The target is an FHA domain-containing protein from Pseudoalteromonas.

Target sequence: MAHLLLAQTNDHILLKPLHRFGRAQDEVDTQVFGIEISRHHAVIVWTGEQWMLKDISKNGVFVNQVKISPEVDTVLSLGDVITFSDLHPHSFVVSSLAPPKQSG

Starting nanobody, numbered sequentially along the chain: EVQLVESGGGVVQPGGSLRLSCAASGFSISDHYMYWYRQAAGIERELIASINDDGGAFYVDSVKGRFTISRDNSENTMYLQMNSLRAEDTGLYYCASARISGDYYSGGSLYWGQGTLVTVSS

Co-folded model of the target and the binder:
């Protein structure tokens, strides 16, 4: 399955076809901790062809230390380092881009 | 005892090829995601290729088209075929392995090899 690795702990985060990130524990698929993190911060989605990241946050989403455009889909590549703010200590590394098994 | 052992590193001229191997013992790679990482001097270890349990392979842009990751579950071994080597490919190459879990968030650890040195110099 497609997954991210949390760089500091090597924990796996298996991606759902629509995967929500944010501080709001019961409203997201992966909780991201921190005062700079929006309740609904980012979404990673399978489009049927590729994995896309969308920033829906107040303070931004960064890929390889570059802030991505808010509300615009960004194509993910292997090794992309995602951080959910410019000061957040945790990096999420795109470690597999396998399509969802039920998408085909 | 769980162990990953890399081999196949060496000194090669630009444009040359090397094949790295990662032999696993103490567990079966069939239930594992497998990875190659690279560490150049003065920088952090970086993921360069991954291969899923079903053989789906993925690469960072800097190696795409030049490197091929593969696995042979019957030999319990992963490989990295490196072609068209460049000076920037110089570094320590590590294999890594993670057991596949059904959980969306797993507090598992990666198993790591000791690294094998690749030097690309003219």
């Amino acid at each position: 399955m497609a997954h991210l690795l949390l760089a500091q702990t090597n924990d796996h985060i298996l991606l759902k076809p629509l995967h929500r990130f944010g501080r709001a524990q019961d409203e997201v698929d992966t909780q991201v901790f921190g005062i700079e993190i929006s309740r609904h911060h980012a979404v990673i989605v399978w489009t049927g062809e590729q994995w896309m990241l969308k920033d829906i946050s107040k303070n931004g989403v960064f890929v390889n230390q570059v802030k991505i455009s808010p509300e615009v889909d960004t194509v993910l590549s292997l090794g992309d380092v995602i951080t959910f703010s410019d000061l957040h200590p945790h990096s999420f590394v795109v470690s597999s881009l396998a399509p969802p098994k039920q998408s085909g | 005892e769980v162990q990953l052992v890399e081999s196949g590193g060496g000194v090669v001229q630009p444009g040359g090829s090397l094949r790295l191997s990662c032999a696993a013992s103490g567990f079966s790679i069939s239930d594992h995601y497998m990875y190659w990482y690279r560490q150049a001097a003065g920088i952090e270890r970086e993921l360069i290729a991954s291969i899923n349990d079903d053989g789906g392979a993925f690469y960072v842009d800097s190696v795409k088209g030049r490197f091929t990751i593969s696995r042979d579950n019957s030999e319990n071994t992963m490989y990295l075929q490196m072609n068209s080597l460049r000076a920037e490919d110089t570094g320590l190459y590590y294999c890594a392995s993670a057991r596949i879990s059904g959980d969306y968030y797993s507090g598992g650890s990666l198993y790591w090899g000791q690294g094998t040195l690749v030097t690309v110099s003219s």

Every structure and every verdict on binding here comes from a prediction, not a measurement.

## Variant 1: position 104

What does Y to I at position 104, in the binder's CDR3, do? The calculation strongly disfavors it. Y104 lies against target M1, L14 and K16, and its backbone hydrogen-bonds to that of L14. The isoleucine variant cannot be placed reliably, which suggests that a short, branched side chain is no substitute for the broad ring. The starting design remains the running best.

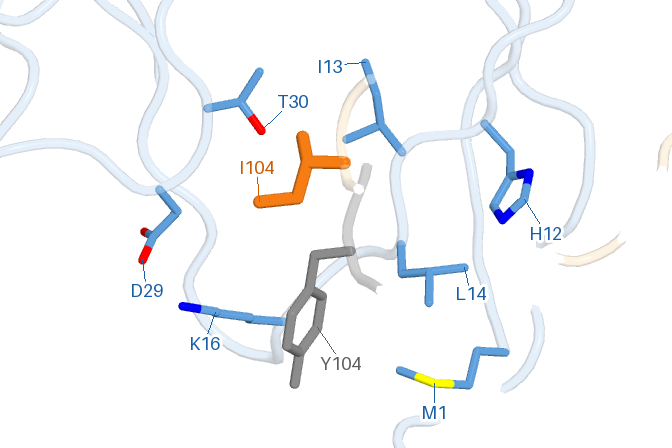
Y to I at position 104, with the old side chain gray, the new one orange, and target residues including M1, L14 and K16 blue. Here and below, any dashes link polar atoms that lie close in one sampled model; the text counts only contacts that most of the models share.

## Variant 2: position 33

How does Y to Q at position 33, in CDR1, fare? The modelled interface deteriorates sharply. Y33 hydrogen-bonds to the backbone of target M1 and rests against target H3 and H12. Glutamine can also form hydrogen bonds, yet no dependable complex emerges, so the ring's reach and flat surface probably matter.

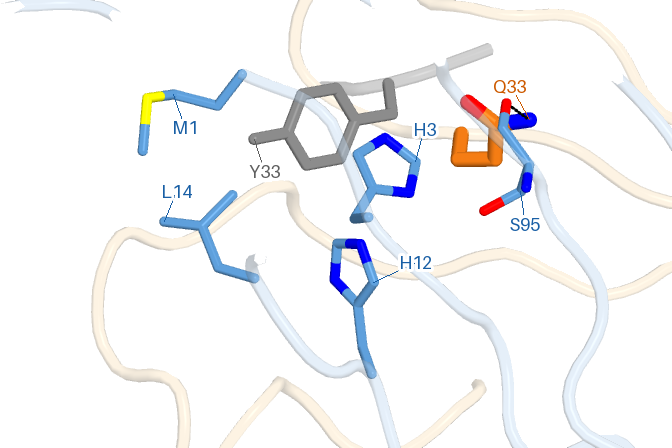
Y to Q at position 33, near target M1, H3 and H12.

## Variant 3: position 52

What follows from N to D at position 52, in CDR2? The mutation is computed to be favorable and joins the running best. D52 keeps the hydrogen bond that N52 makes to target S96, while the neighboring binder residue D53 gains a salt bridge with target K101. Aspartate closely matches asparagine in shape, and its negative charge may suit a loop lying near that lysine.

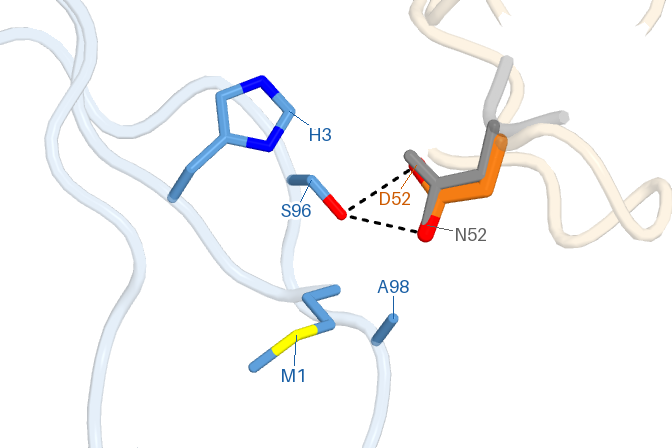
N to D at position 52, near target S96 and A98.

## Variant 4: position 104

With D52 in the binder, what does Y to I at position 104 do? The modelled interaction gets much weaker. In the running best, Y104 contacts target L14, L15 and K16 and pairs with the L14 backbone. Isoleucine again leaves the binder's placement uncertain, so the CDR2 mutation apparently cannot make up for the lost ring.

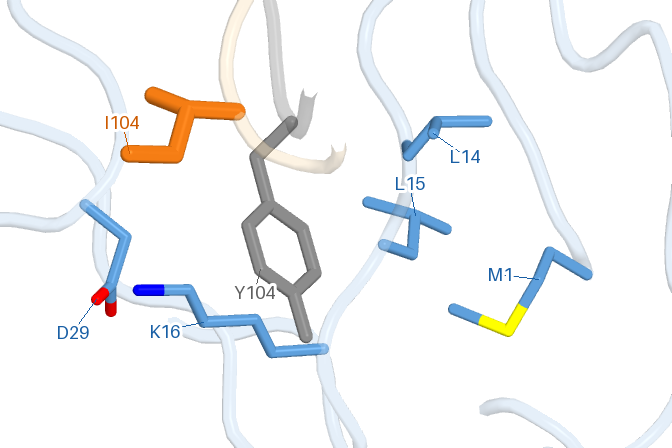
Y to I at position 104, near target L14, L15 and K16.

## Variant 5: position 108

What is the effect of G to S at position 108, in CDR3? It is computed to be highly unfavorable. The backbone of G108 hydrogen-bonds to target D11, whereas the serine variant has no trustworthy bound structure. Glycine may permit a backbone bend or a close approach that even a small side chain hinders.

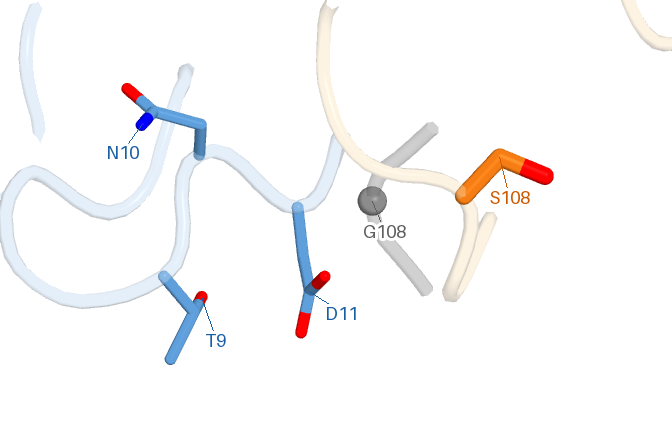
G to S at position 108, beside target T9, N10 and D11.

## Variant 6: position 104

How does the calculation treat Y to G at position 104? It disfavors the variant by a wide margin and finds no convincing arrangement for it. Glycine could in principle keep the backbone bond to target L14, but it has no side chain to cover L14, L15 and K16. Lost packing and a floppier loop are both plausible causes.

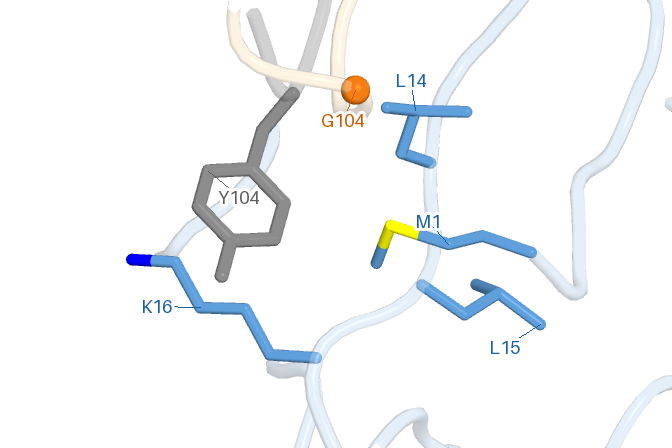
Y to G at position 104, overlaid on the earlier design's pose, with target L14, L15 and K16.

## Variant 7: position 106

What happens with S to N at position 106, in CDR3? The modelled interface deteriorates greatly. S106 pairs backbone to backbone with H12, in a target strand, while the asparagine variant has no well-defined position. Since that bond involves no side chain, the effect may be indirect, with the larger residue crowding the pairing.

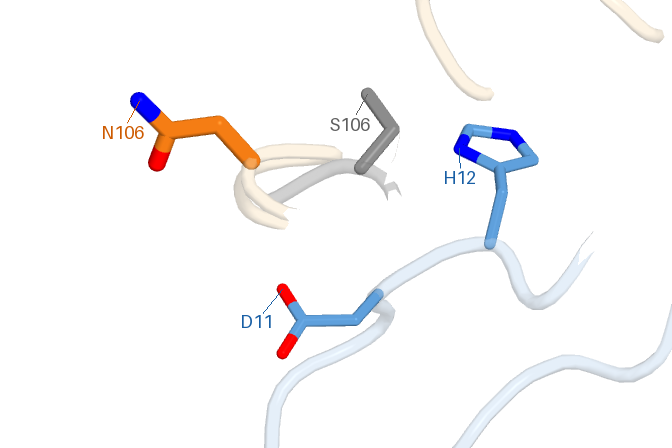
S to N at position 106, beside target D11 and H12.

## Variant 8: position 108

Where does G to R at position 108 leave the design? The modelled interaction gets far weaker. Arginine might seem a partner for target D11, which bonds to the G108 backbone, but no reliable complex results. With serine also disfavored, the likelier requirement is glycine's compactness or flexibility.

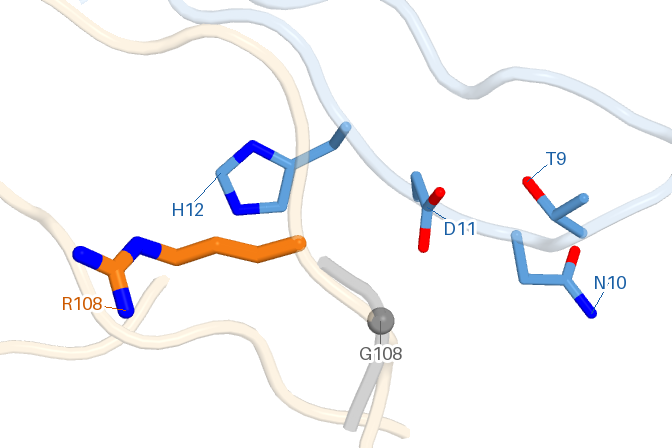
G to R at position 108, near target N10, D11 and H12.

## Variant 9: position 110

How does L to N at position 110, in CDR3, compare with the running best? It is disfavored by the calculation. L110 rests against target N10. The asparagine keeps that contact and adds hydrogen bonds to the backbone of target T9 and N10, so the contacts alone do not explain the decline. Perhaps the new bonds fail to repay the cost of stripping water from an amide.

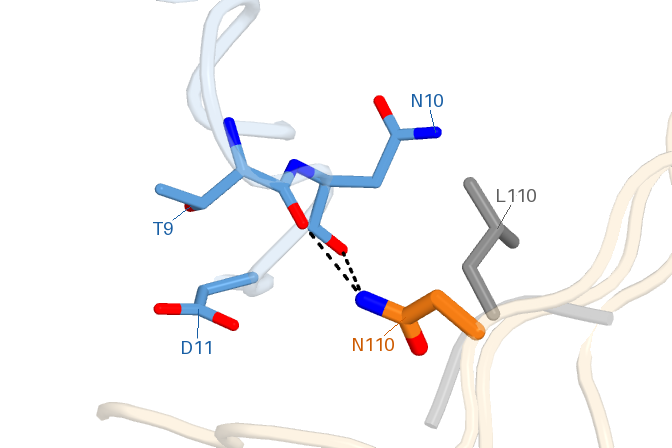
L to N at position 110, beside target T9, N10 and D11.

## Variant 10: position 58

What comes of F to S at position 58, in CDR2? The mutation is computed to be very unfavorable. F58 covers a hydrophobic patch formed by target L78, L97 and A98. Small, polar serine probably leaves that patch exposed, and the binder can no longer be positioned with confidence.

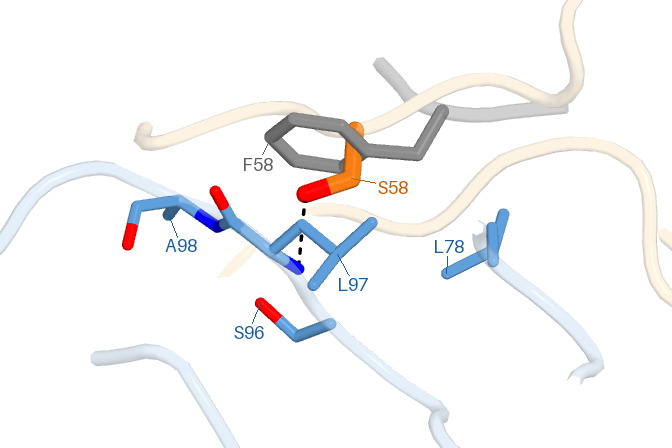
F to S at position 58, near target L78, L97 and A98.

## Variant 11: position 107

What does G to R at position 107, in CDR3, do? The modelled interaction gets much stronger, and R107 joins D52 in the running best. Both glycine and arginine only graze target D11, so direct contacts do not account for the gain. Longer-range attraction to that aspartate or a stiffer loop might contribute.

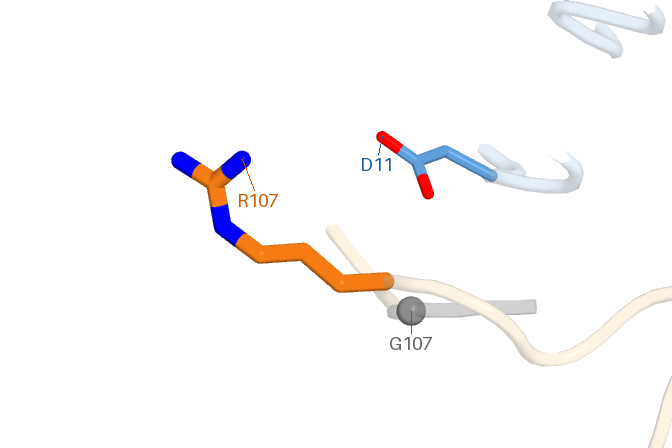
G to R at position 107, near target D11.

## Variant 12: position 109

With R107 in the binder, how does S to K at position 109 fare? The calculation heavily disfavors this CDR3 mutation. S109 makes only glancing contact with target N10, yet the lysine variant has no clear binding arrangement. The contacts offer little explanation, though extra bulk or charge could disturb the loop.

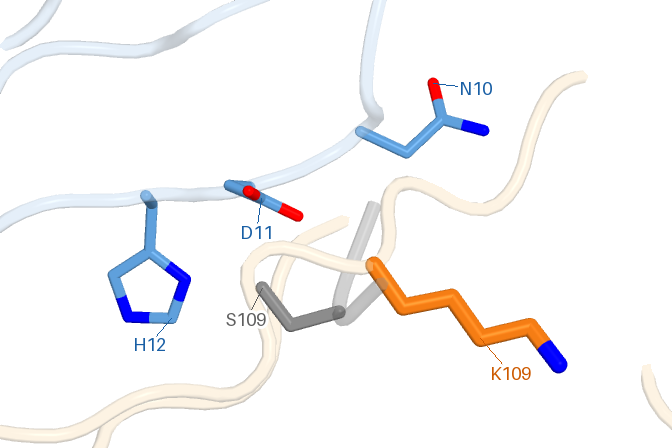
S to K at position 109, overlaid on the earlier design's pose, with target N10, D11 and H12.

## Variant 13: position 52

What is the result of D to Q at position 52? The modelled interface deteriorates severely. D52 hydrogen-bonds to target S96, and the glutamine variant gives no dependable structure to compare. Neutral asparagine also makes that bond, so glutamine's extra length probably matters in addition to the lost charge.

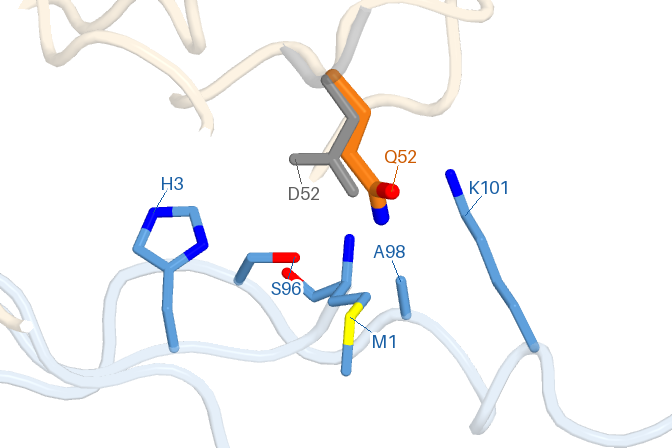
D to Q at position 52, overlaid on the earlier design's pose, with target S96, A98 and K101.

## Variant 14: position 105

How does the design respond to Y to M at position 105, in CDR3? The modelled interaction becomes much weaker. Y105 hydrogen-bonds to target D11 and lies against both D11 and I13. Methionine retains only the I13 contact. This spot appears to need tyrosine's pairing of a nonpolar ring with a hydroxyl that can bond to aspartate.

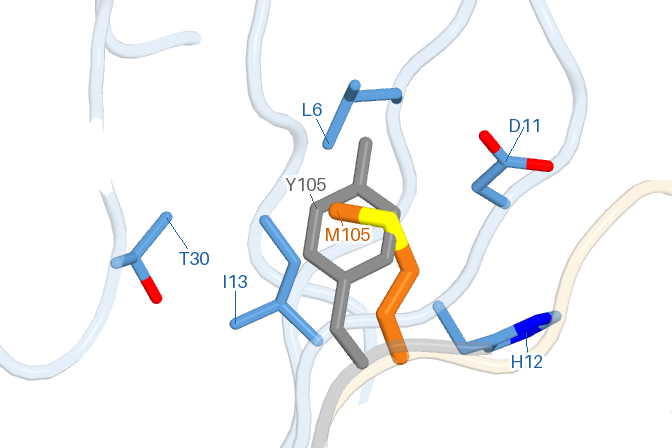
Y to M at position 105, near target L6, D11 and I13.

## Variant 15: position 58

What does the calculation make of F to V at position 58? It strongly disfavors the variant and cannot settle on a placement. Valine is hydrophobic but probably too short to span target L78, L97 and A98 as F58 does. Taken with serine, this suggests that size counts as well as nonpolar character.

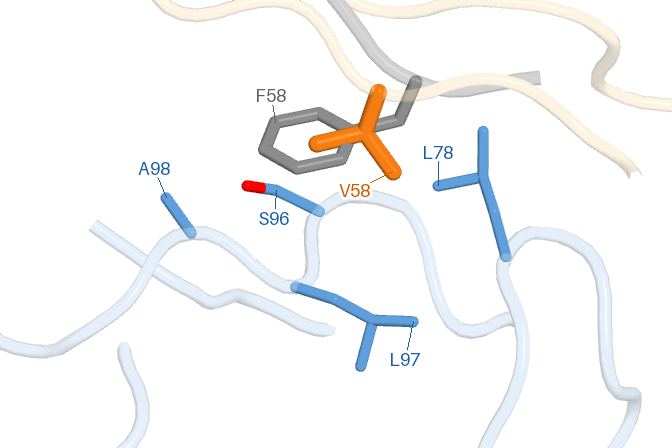
F to V at position 58, near target L78, L97 and A98.

## Variant 16: position 50

What happens with S to R at position 50, in CDR2? It is computed to be highly unfavorable. S50 hydrogen-bonds to the backbone of target S95, which implies a close approach between the chains. Arginine likely has no room there, and its variant yields no credible complex.

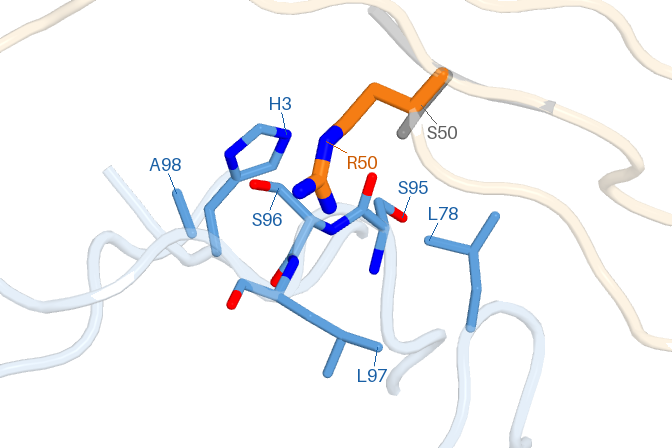
S to R at position 50, overlaid on the earlier design's pose, with target L78, S95 and S96.

## Variant 17: position 33

How does Y to N at position 33 turn out? The modelled interface deteriorates greatly, and the running best stands. Here Y33 bonds to the backbone of target M1 and leans on target H3, while the asparagine variant has no reliable placement. As with glutamine, an amide seems unable to replace the aromatic ring and its hydroxyl.

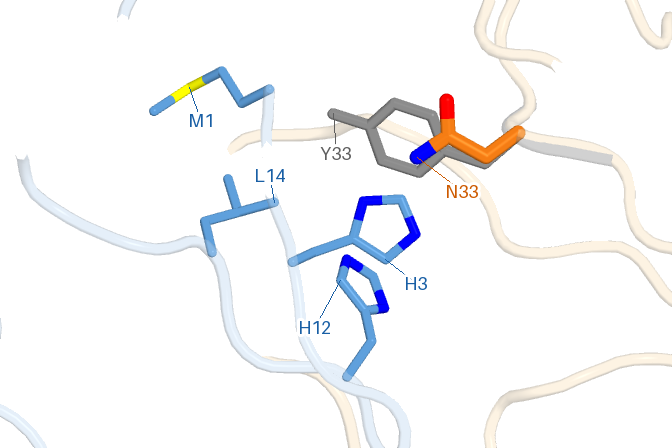
Y to N at position 33, overlaid on the earlier design's pose, with target M1, H3 and H12.

## The overall best

The best design carries N to D at position 52 and G to R at position 107. The calculation strongly favors it over the start, although its predicted interface is only moderately confident.

Final sequence: EVQLVESGGGVVQPGGSLRLSCAASGFSISDHYMYWYRQAAGIERELIASIDDDGGAFYVDSVKGRFTISRDNSENTMYLQMNSLRAEDTGLYYCASARISGDYYSRGSLYWGQGTLVTVSS

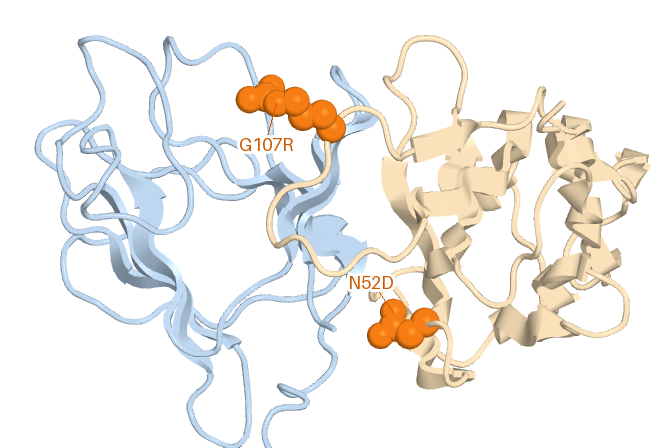
The whole final complex, with the target pale blue, the binder pale orange, and the side chains that differ from the start as orange spheres.

## What this target wants

The predictions favor a CDR3 that runs along target N10 to L14, pairing backbones through binder Y104, S106 and G108. They prefer tyrosine at 104 to cover target L14 and K16, tyrosine at 105 for target D11 and I13, compact serine at 106, glycine at 108, and leucine over asparagine at 110. Arginine is favored over glycine at 107, for reasons the contacts leave open.

In CDR1, the predictions favor Y33 against target M1 and H3. In CDR2, they favor the large ring of F58 on target L78, L97 and A98, with short polar residues at 50 and 52 facing target S95 and S96. Aspartate does best of those tried at 52, and binder D53 pairs with target K101. Binder Y35, L47 and V60 also make modelled contacts, but no variant tests them.

The calculation argues against replacing the aromatic rings at 33, 58, 104 and 105 with nonaromatic residues, and against lengthening the residues at 50, 52, 106, 108 and 109. Positive charge is no general remedy: it is favored at 107 but strongly disfavored as tried at 50, 108 and 109.